Side-chain requirements of a minibinder directed at a Nocardia pyrophosphatase

The starting design was a helical minibinder of 64 residues, modelled with its first helix lying along a largely helical surface of a pyrophosphatase from Nocardia. All structures and changes in binding described here came from prediction, and none was measured in the laboratory.

Target sequence, which may be one domain of the enzyme: MGWAALTAELDAVSQRYAQHHGIQRTPEWFAMKIAEEAGELVQQFLAATGQGRSRGKSPAELSDSVDDEIADVICHALLLAHQRGTDIQTVIDRKWLRRTEPQ

Starting binder sequence: HYSKEEIEDALDEFNEAVKAMRKEYERKGSPSRASKNRVFRALDRLADALGDKEIFSFVRRVFQ

A model of the two together, with the target as the first chain:
């Protein structure tokens, strides 16, 4: 359905993970995770396109790794938005799709 | 000056520096100046290797 339903499921998974590991899920923590996953995404992308080290992965495995990191970036960004109380669809509508508030 | 090896090495250091900063934050509630500076040096190295001064610039803005 929409971003809210997905984010609720992600929040439950992330909360259980954080509780198990004794992690405080602050906005700063999510920002660090986003930076970490973005760096991994770039690294896997370079490997998948022949611009970096394959590290023993086949082309199919490299392609899967890129998709995994895309998902990691998206999920952590959604969780940061949720932590901040951001209505991400409204922001996307305004910022990217040029859909402003109803007048 | 761009080489695949230098880009890969700079990215490895960035990834390790960010991970170390995150782990320190988890233990102590804030990153030390040293761990933030390691990340900033890694960003500078990566920017030089890619020819892009603004690569991942949001990291510097958040933690400066």

Near the beginning of helix 1, the binder's Glu8, Asp9 and Asp12 formed salt bridges with a target loop bearing Arg53 and Arg55. In the middle, its Leu11, Phe14 and Asn15 gathered around target Gly39, and at the far end its Arg22, Tyr25 and Glu26 surrounded target Trp29. Binder Phe56, in a loop, and Phe58 and Phe63, in helix 3, lay alongside, against the target stretch from Met32 to Gly39. Each variant carried one binder mutation and was compared with the reference, meaning the best design up to that point, initially the starting design.

1. F58A removed the ring of Phe58, which rested against target Ile34 and Ala35 from helix 3. The result was a predicted loss, and the starting design remained the reference. The variant could not be placed reliably on the target. A methyl group probably fell short of the nonpolar patch that the ring had covered.

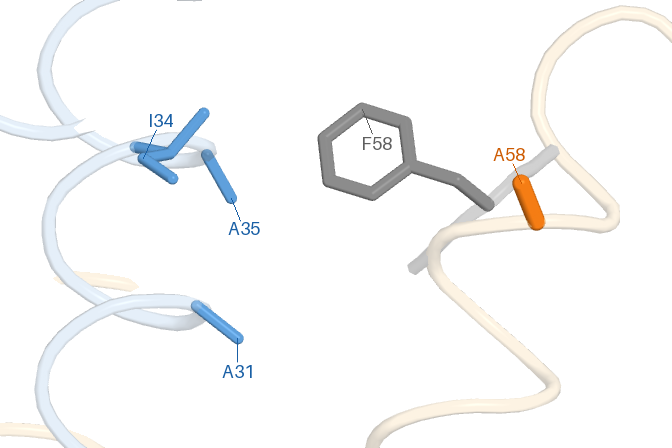
The F58A site with target Ala31, Ile34 and Ala35, showing the old side chain in gray, the new one in orange and the target's residues in blue. Throughout, dashed lines are the polar contacts of just the one model drawn; a bond that most other predictions lack is treated as absent in the text.

2. F63M put a flexible thioether in place of Phe63, the helix 3 residue in contact with target Met32. The calculation was essentially indifferent, and the reference was unchanged. Met63 made no consistent contact with the target. Since this cost nothing discernible, the original ring seemed to have contributed little.

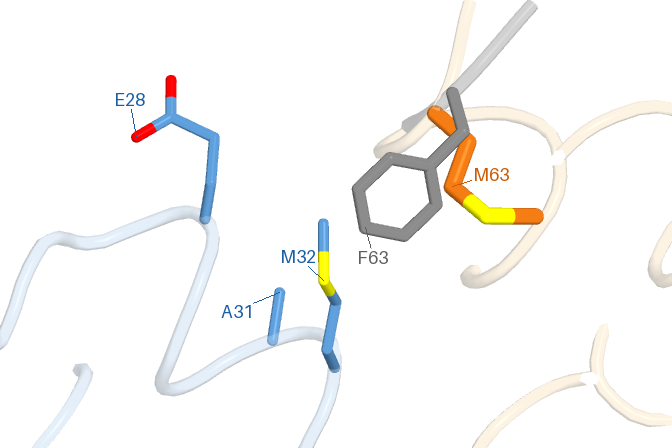
The F63M mutation beside target Glu28, Ala31 and Met32.

3. N15H changed the middle of helix 1, where Asn15 lay against target Gly39 and hydrogen-bonded to target Gln43. It was strongly disfavored by the calculation and was dropped. No dependable binding arrangement emerged. Glycine lets a partner approach the target's backbone closely, and an imidazole may have been too bulky for a space that suited a small amide.

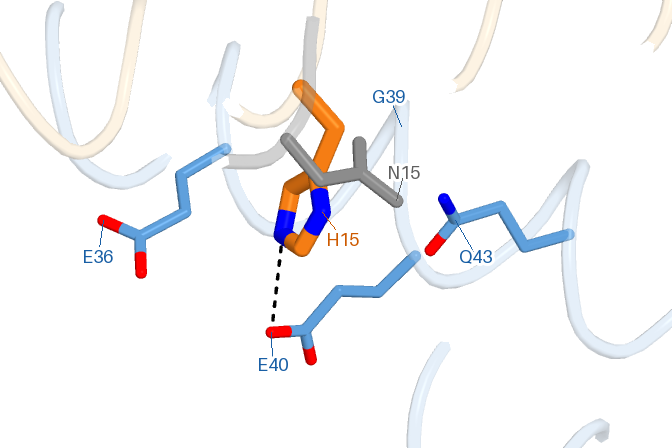
The N15H site with target Glu36, Gly39, Glu40 and Gln43.

4. E26L substituted a nonpolar side chain for Glu26, which touched target Ile23 and Trp29 at the end of helix 1 and hydrogen-bonded to the latter. A predicted loss followed, and leucine was not kept. The variant's position on the target was uncertain. Although both target neighbors were hydrophobic, leucine could not accept a hydrogen bond, and this may have mattered more than any added nonpolar contact.

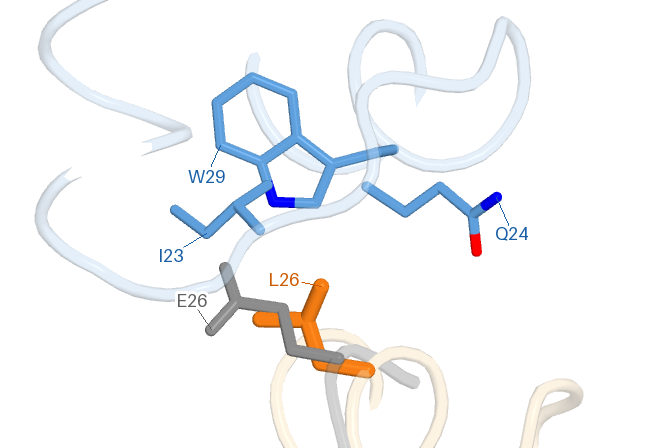
The E26L mutation near target Ile23, Gln24 and Trp29.

5. E26F placed an aromatic ring at the same position, again replacing the glutamate that met target Ile23 and Trp29. The predicted loss was large, and Glu26 stayed. The modelling yielded no trustworthy complex. Phenylalanine might in principle stack with a tryptophan, but like leucine it lacked an acceptor, and its rigid bulk may have added a steric penalty.

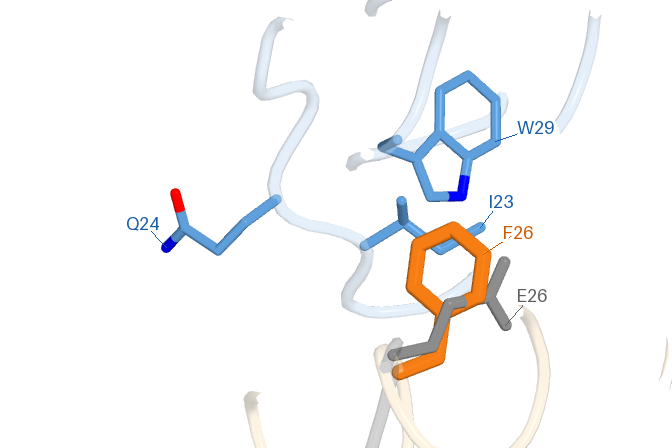
The E26F variant laid onto the earlier design's pose, with target Ile23, Gln24 and Trp29.

6. F56L shortened Phe56, the binder loop residue lying over target Ala38 and Gly39. The calculation disfavored it, so the reference stood. The variant did not settle into a well-defined position. Alanine and glycine present a shallow surface, which a flat ring probably covered better than a branched aliphatic group.

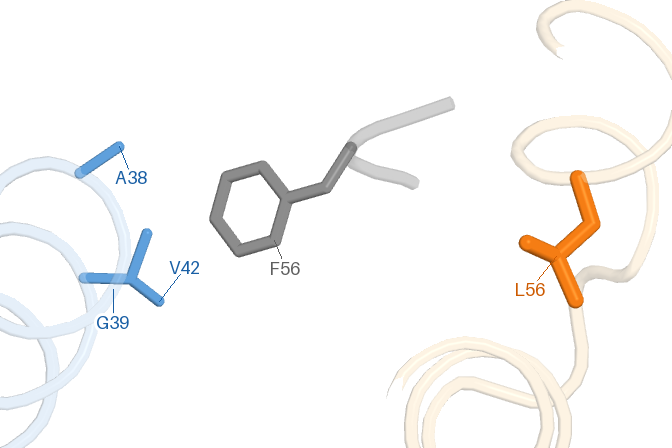
The F56L variant superimposed on the earlier design's pose, with target Ala38, Gly39 and Val42.

7. E26K reversed the charge of Glu26, the residue that contacted target Ile23 and hydrogen-bonded to target Trp29. This produced a predicted loss and was not retained. Lys26 left both partners and bonded instead to the backbone of target His21, while binder Met21 lost contact with target Met32. Leucine, phenylalanine and lysine all lacked a side-chain acceptor, which suggested that the bond to Trp29 helped to seat this end of the helix.

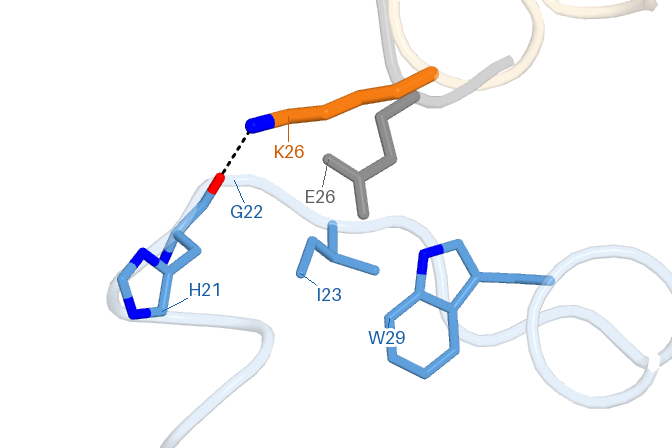
The E26K mutation with target His21, Gly22, Ile23 and Trp29.

8. F58I exchanged the ring that covered target Ile34 and Ala35 for a β-branched hydrophobic side chain. It was disfavored by the calculation, and Phe58 was kept. As with alanine, the placement of the binder was unreliable. Hydrophobicity alone thus appeared insufficient here, and the reach or flatness of the ring was probably needed.

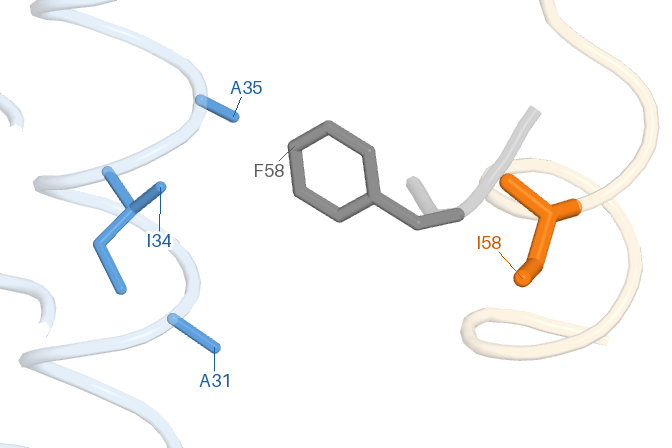
The F58I site with target Ala31, Ile34 and Ala35.

9. F63Y added a hydroxyl to the ring that touched target Met32. The outcome was a predicted loss, leaving the reference as it was. Tyr63 kept the contact and formed hydrogen bonds to the backbone of target Glu28 and Met32, so the contacts did not explain the result. One possibility was that burying the hydroxyl against an already hydrogen-bonded helix cost more than it returned.

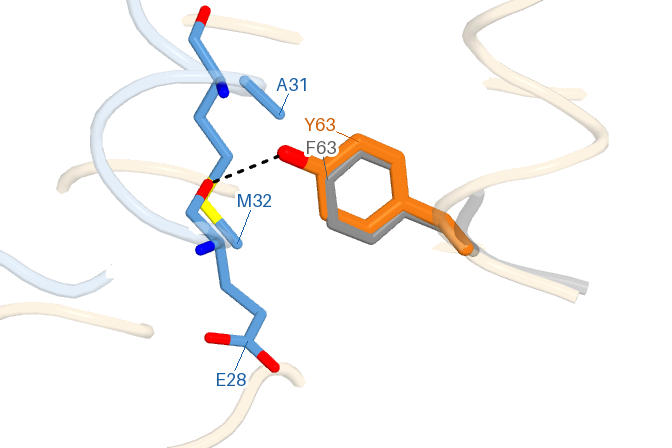
The F63Y mutation beside target Glu28, Ala31 and Met32.

10. R22F replaced Arg22 of helix 1, which lay against target Trp29, Met32 and Lys33 and formed a salt bridge with target Glu36, at the price of approaching the like charge of Lys33. The calculation strongly disfavored the variant, and it was discarded. No credible bound arrangement was found. Relief from that repulsion apparently could not compensate for losing a long, flexible side chain that supplied both nonpolar contact and an ion pair.

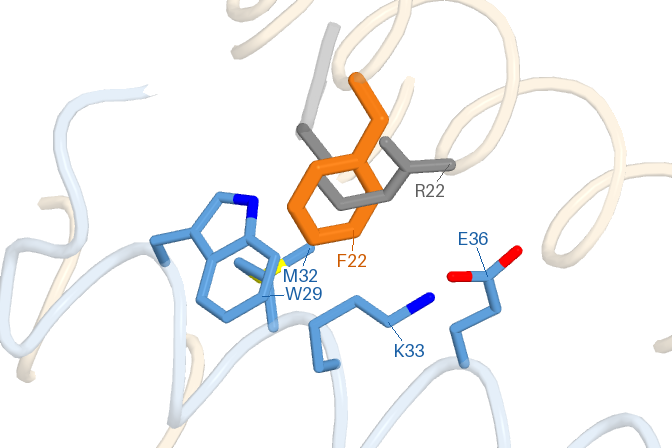
The R22F site among target Trp29, Met32, Lys33 and Glu36.

11. E8P introduced proline early in helix 1, where Glu8 touched target Arg53 and formed a salt bridge with target Arg55. Predicted binding was about the same, and the reference was retained. Pro8 only grazed target Gln51, Gly52 and Arg53. Binder Lys4 also lost its contacts with target Gly50 and Gln51, and binder Asn15 its hydrogen bond to target Gln43. These interactions therefore seemed dispensable, and proline may have been tolerated because it lay near the start of the helix.

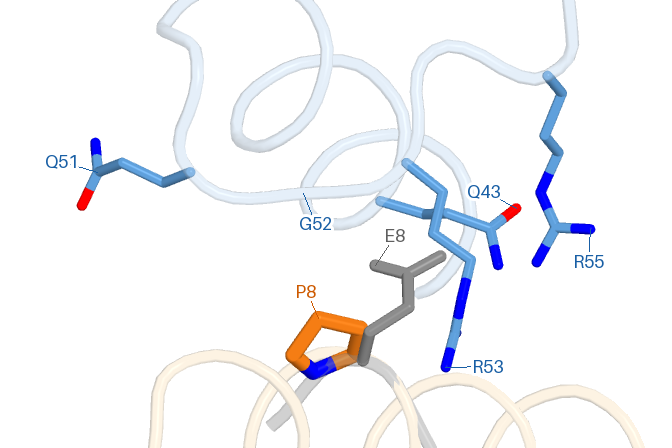
The E8P mutation with target Gln43, Gln51, Gly52, Arg53 and Arg55.

12. E8I put isoleucine in place of the same glutamate, the partner of target Arg53 and Arg55. It gave a predicted loss and was set aside. The binder's position was poorly determined. The missing salt bridge was an inadequate explanation, because proline had removed it too. More plausibly, a bulkier branched hydrophobe fitted badly against this polar loop.

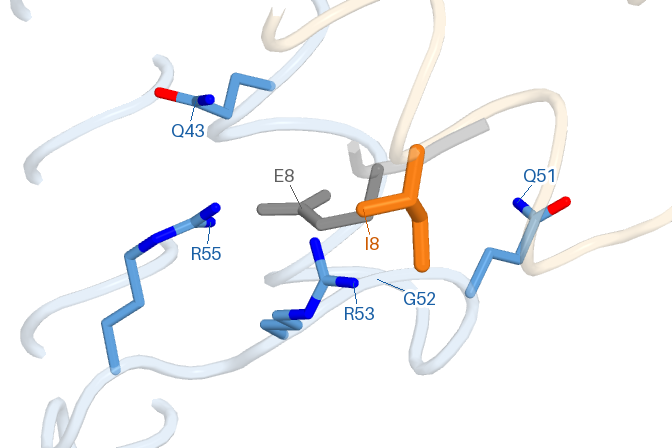
The E8I site with target Gln43, Gln51, Gly52, Arg53 and Arg55.

13. L11V shortened Leu11, which contacted target Gly39, Val42 and Gln43 from helix 1. The predicted gain was large, and this variant became the reference. Val11 still met Val42 and Gln43 but no longer reached Gly39, and binder Asn15 lost its hydrogen bond to Gln43. No added contact accounted for the gain. Leucine may have been slightly too large, with valine allowing the two helices to sit together more comfortably.

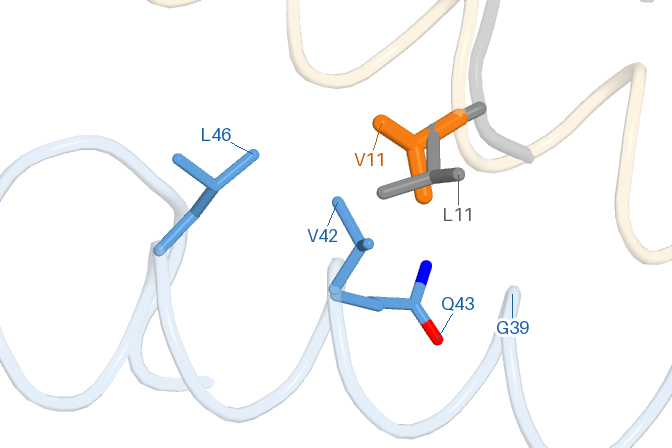
The L11V mutation with target Gly39, Val42, Gln43 and Leu46.

14. I7K, made on the L11V design, replaced Ile7, a helix 1 residue in marginal contact with target Leu46. The calculation favored it, making I7K/L11V the reference. Lys7 only brushed target Leu46 and Gln51, and the salt bridge between binder Asp9 and target Arg53 disappeared. The contacts offered no clear explanation, although a flexible polar side chain might have suited the edge of the interface better than a poorly buried isoleucine.

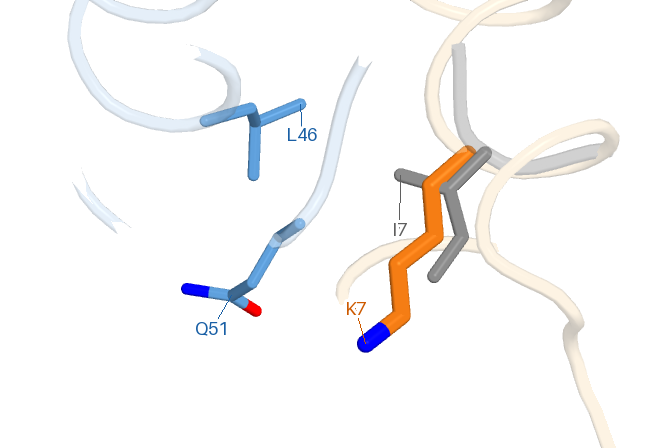
The I7K mutation near target Leu46 and Gln51.

15. F63W enlarged the ring of Phe63, which in this reference touched target Ala31 and Met32. It brought a predicted gain, and I7K/L11V/F63W became the reference. Trp63 kept those contacts and added target Glu28, which it both touched and hydrogen-bonded. Binder Val11 also regained a contact with target Val42 that had lapsed in the preceding reference. The indole probably offered broader coverage together with a well-placed donor, a combination that neither methionine nor tyrosine had provided.

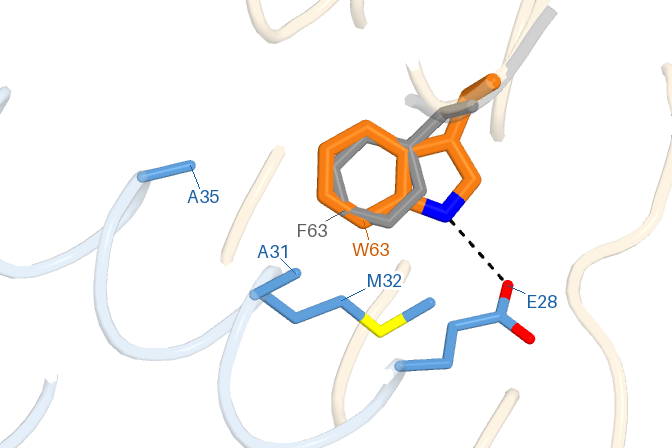
The F63W mutation with target Glu28, Ala31, Met32 and Ala35.

16. K4S shortened Lys4, near the start of helix 1, which by then contacted only target Gln51. The calculation showed no appreciable change, and Lys4 was left in place. Ser4 touched the same glutamine, suggesting that neither length nor positive charge mattered much at this peripheral position.

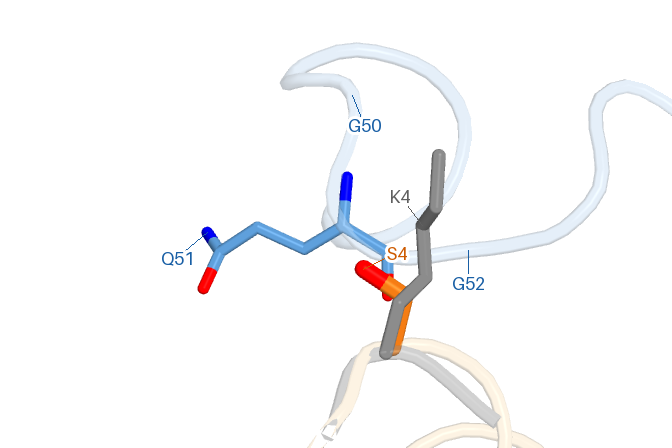
The K4S site with target Gly50, Gln51 and Gly52.

17. R22G removed the side chain of Arg22, which spanned target Trp29, Met32 and Lys33 and paired with target Glu36. A large predicted loss resulted, and the mutation was rejected. Gly22 retained only a glancing contact with Met32. Binder Lys19 now touched target Glu36 and formed a salt bridge with target Glu40, but this did not make up the difference. Together with R22F, the result pointed to a need for arginine's reach and charge, and glycine may also have destabilized the helix.

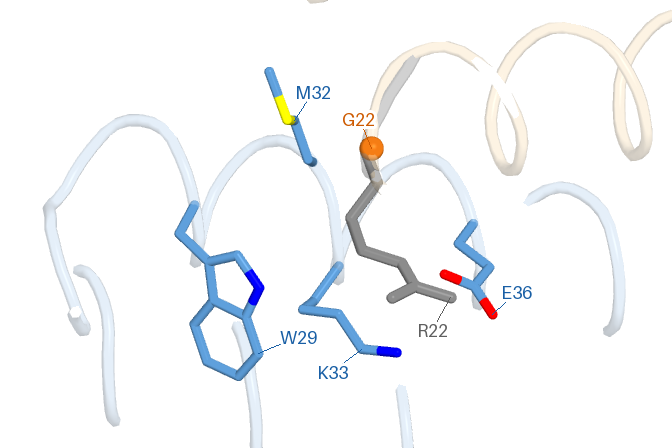
The R22G site with target Trp29, Met32, Lys33 and Glu36.

18. F14N substituted a small amide for Phe14, the helix 1 ring lying against target Gly39. It was strongly disfavored by the calculation, and the reference did not change. The variant could not be positioned with any certainty. Asparagine probably left the glycine surface uncovered and brought a polar group into a nonpolar part of the interface.

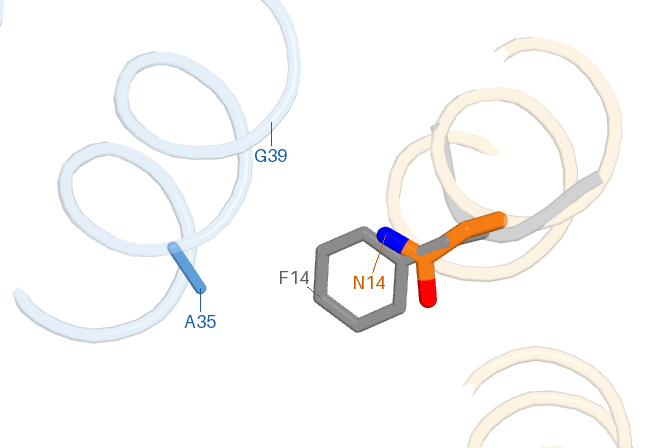
The F14N mutation near target Ala35 and Gly39.

19. N15H was made again, now on I7K/L11V/F63W, where Asn15 touched target Gly39 and hydrogen-bonded to its backbone. The calculation disfavored it, though less severely than in the starting design, and Asn15 was kept. His15 contacted target Glu36 and Gln43 instead of Gly39, and binder Lys19 also reached Glu36. Meanwhile, binder Phe56 lost contact with target Gly39, and binder Phe58 with target Ile34. This was consistent with the larger side chain levering the neighboring rings away from the target.

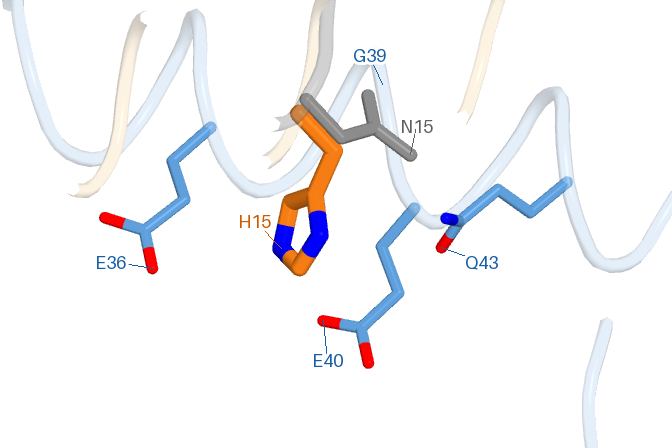
The N15H mutation in the later reference, with target Glu36, Gly39, Glu40 and Gln43.

The best design overall was I7K/L11V/F63W, which showed a large predicted gain over the starting design and a confidently modelled interface. In its final model, binder Lys7 hydrogen-bonded to target Gln51, and binder Phe56 extended its contact to target Val42.

Final binder sequence: HYSKEEKEDAVDEFNEAVKAMRKEYERKGSPSRASKNRVFRALDRLADALGDKEIFSFVRRVWQ

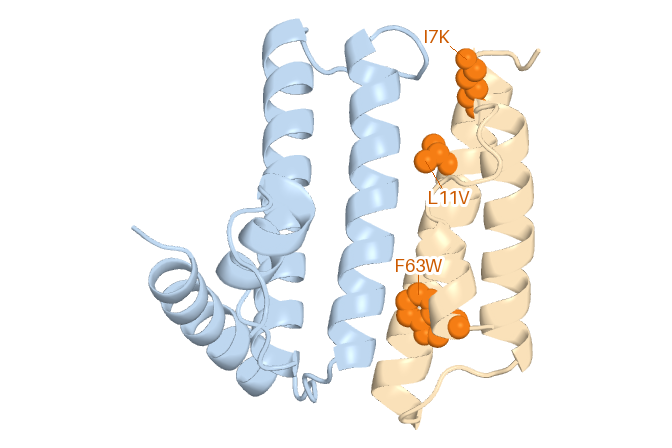
The whole final complex, with the target in pale blue, the binder in pale orange and the side chains that differ from the start as orange spheres.

Taken together, the predictions favored a binder that covered the target's small helical residues with flat rings while avoiding crowding beside them. They favored phenylalanine at binder positions 14, 56 and 58, over target Ile34, Ala35, Ala38 and Gly39, with a compact valine at 11 and asparagine at 15. Toward target Trp29, they favored arginine at 22, reaching target Glu36, and glutamate at 26 as a hydrogen-bond acceptor. Tryptophan was preferred at 63, beside target Glu28, Ala31 and Met32. The other end of the interface was more permissive, accepting serine at 4 and proline at 8 and preferring lysine to isoleucine at 7. Binder Asp12, Val18 and Tyr25 kept their contacts but were never varied, so their importance remained untested. The changes to avoid, according to the calculation, were smaller replacements for the three phenylalanines, histidine at 15, loss of the charged side chains at 22 and 26, isoleucine at 8 and tyrosine at 63.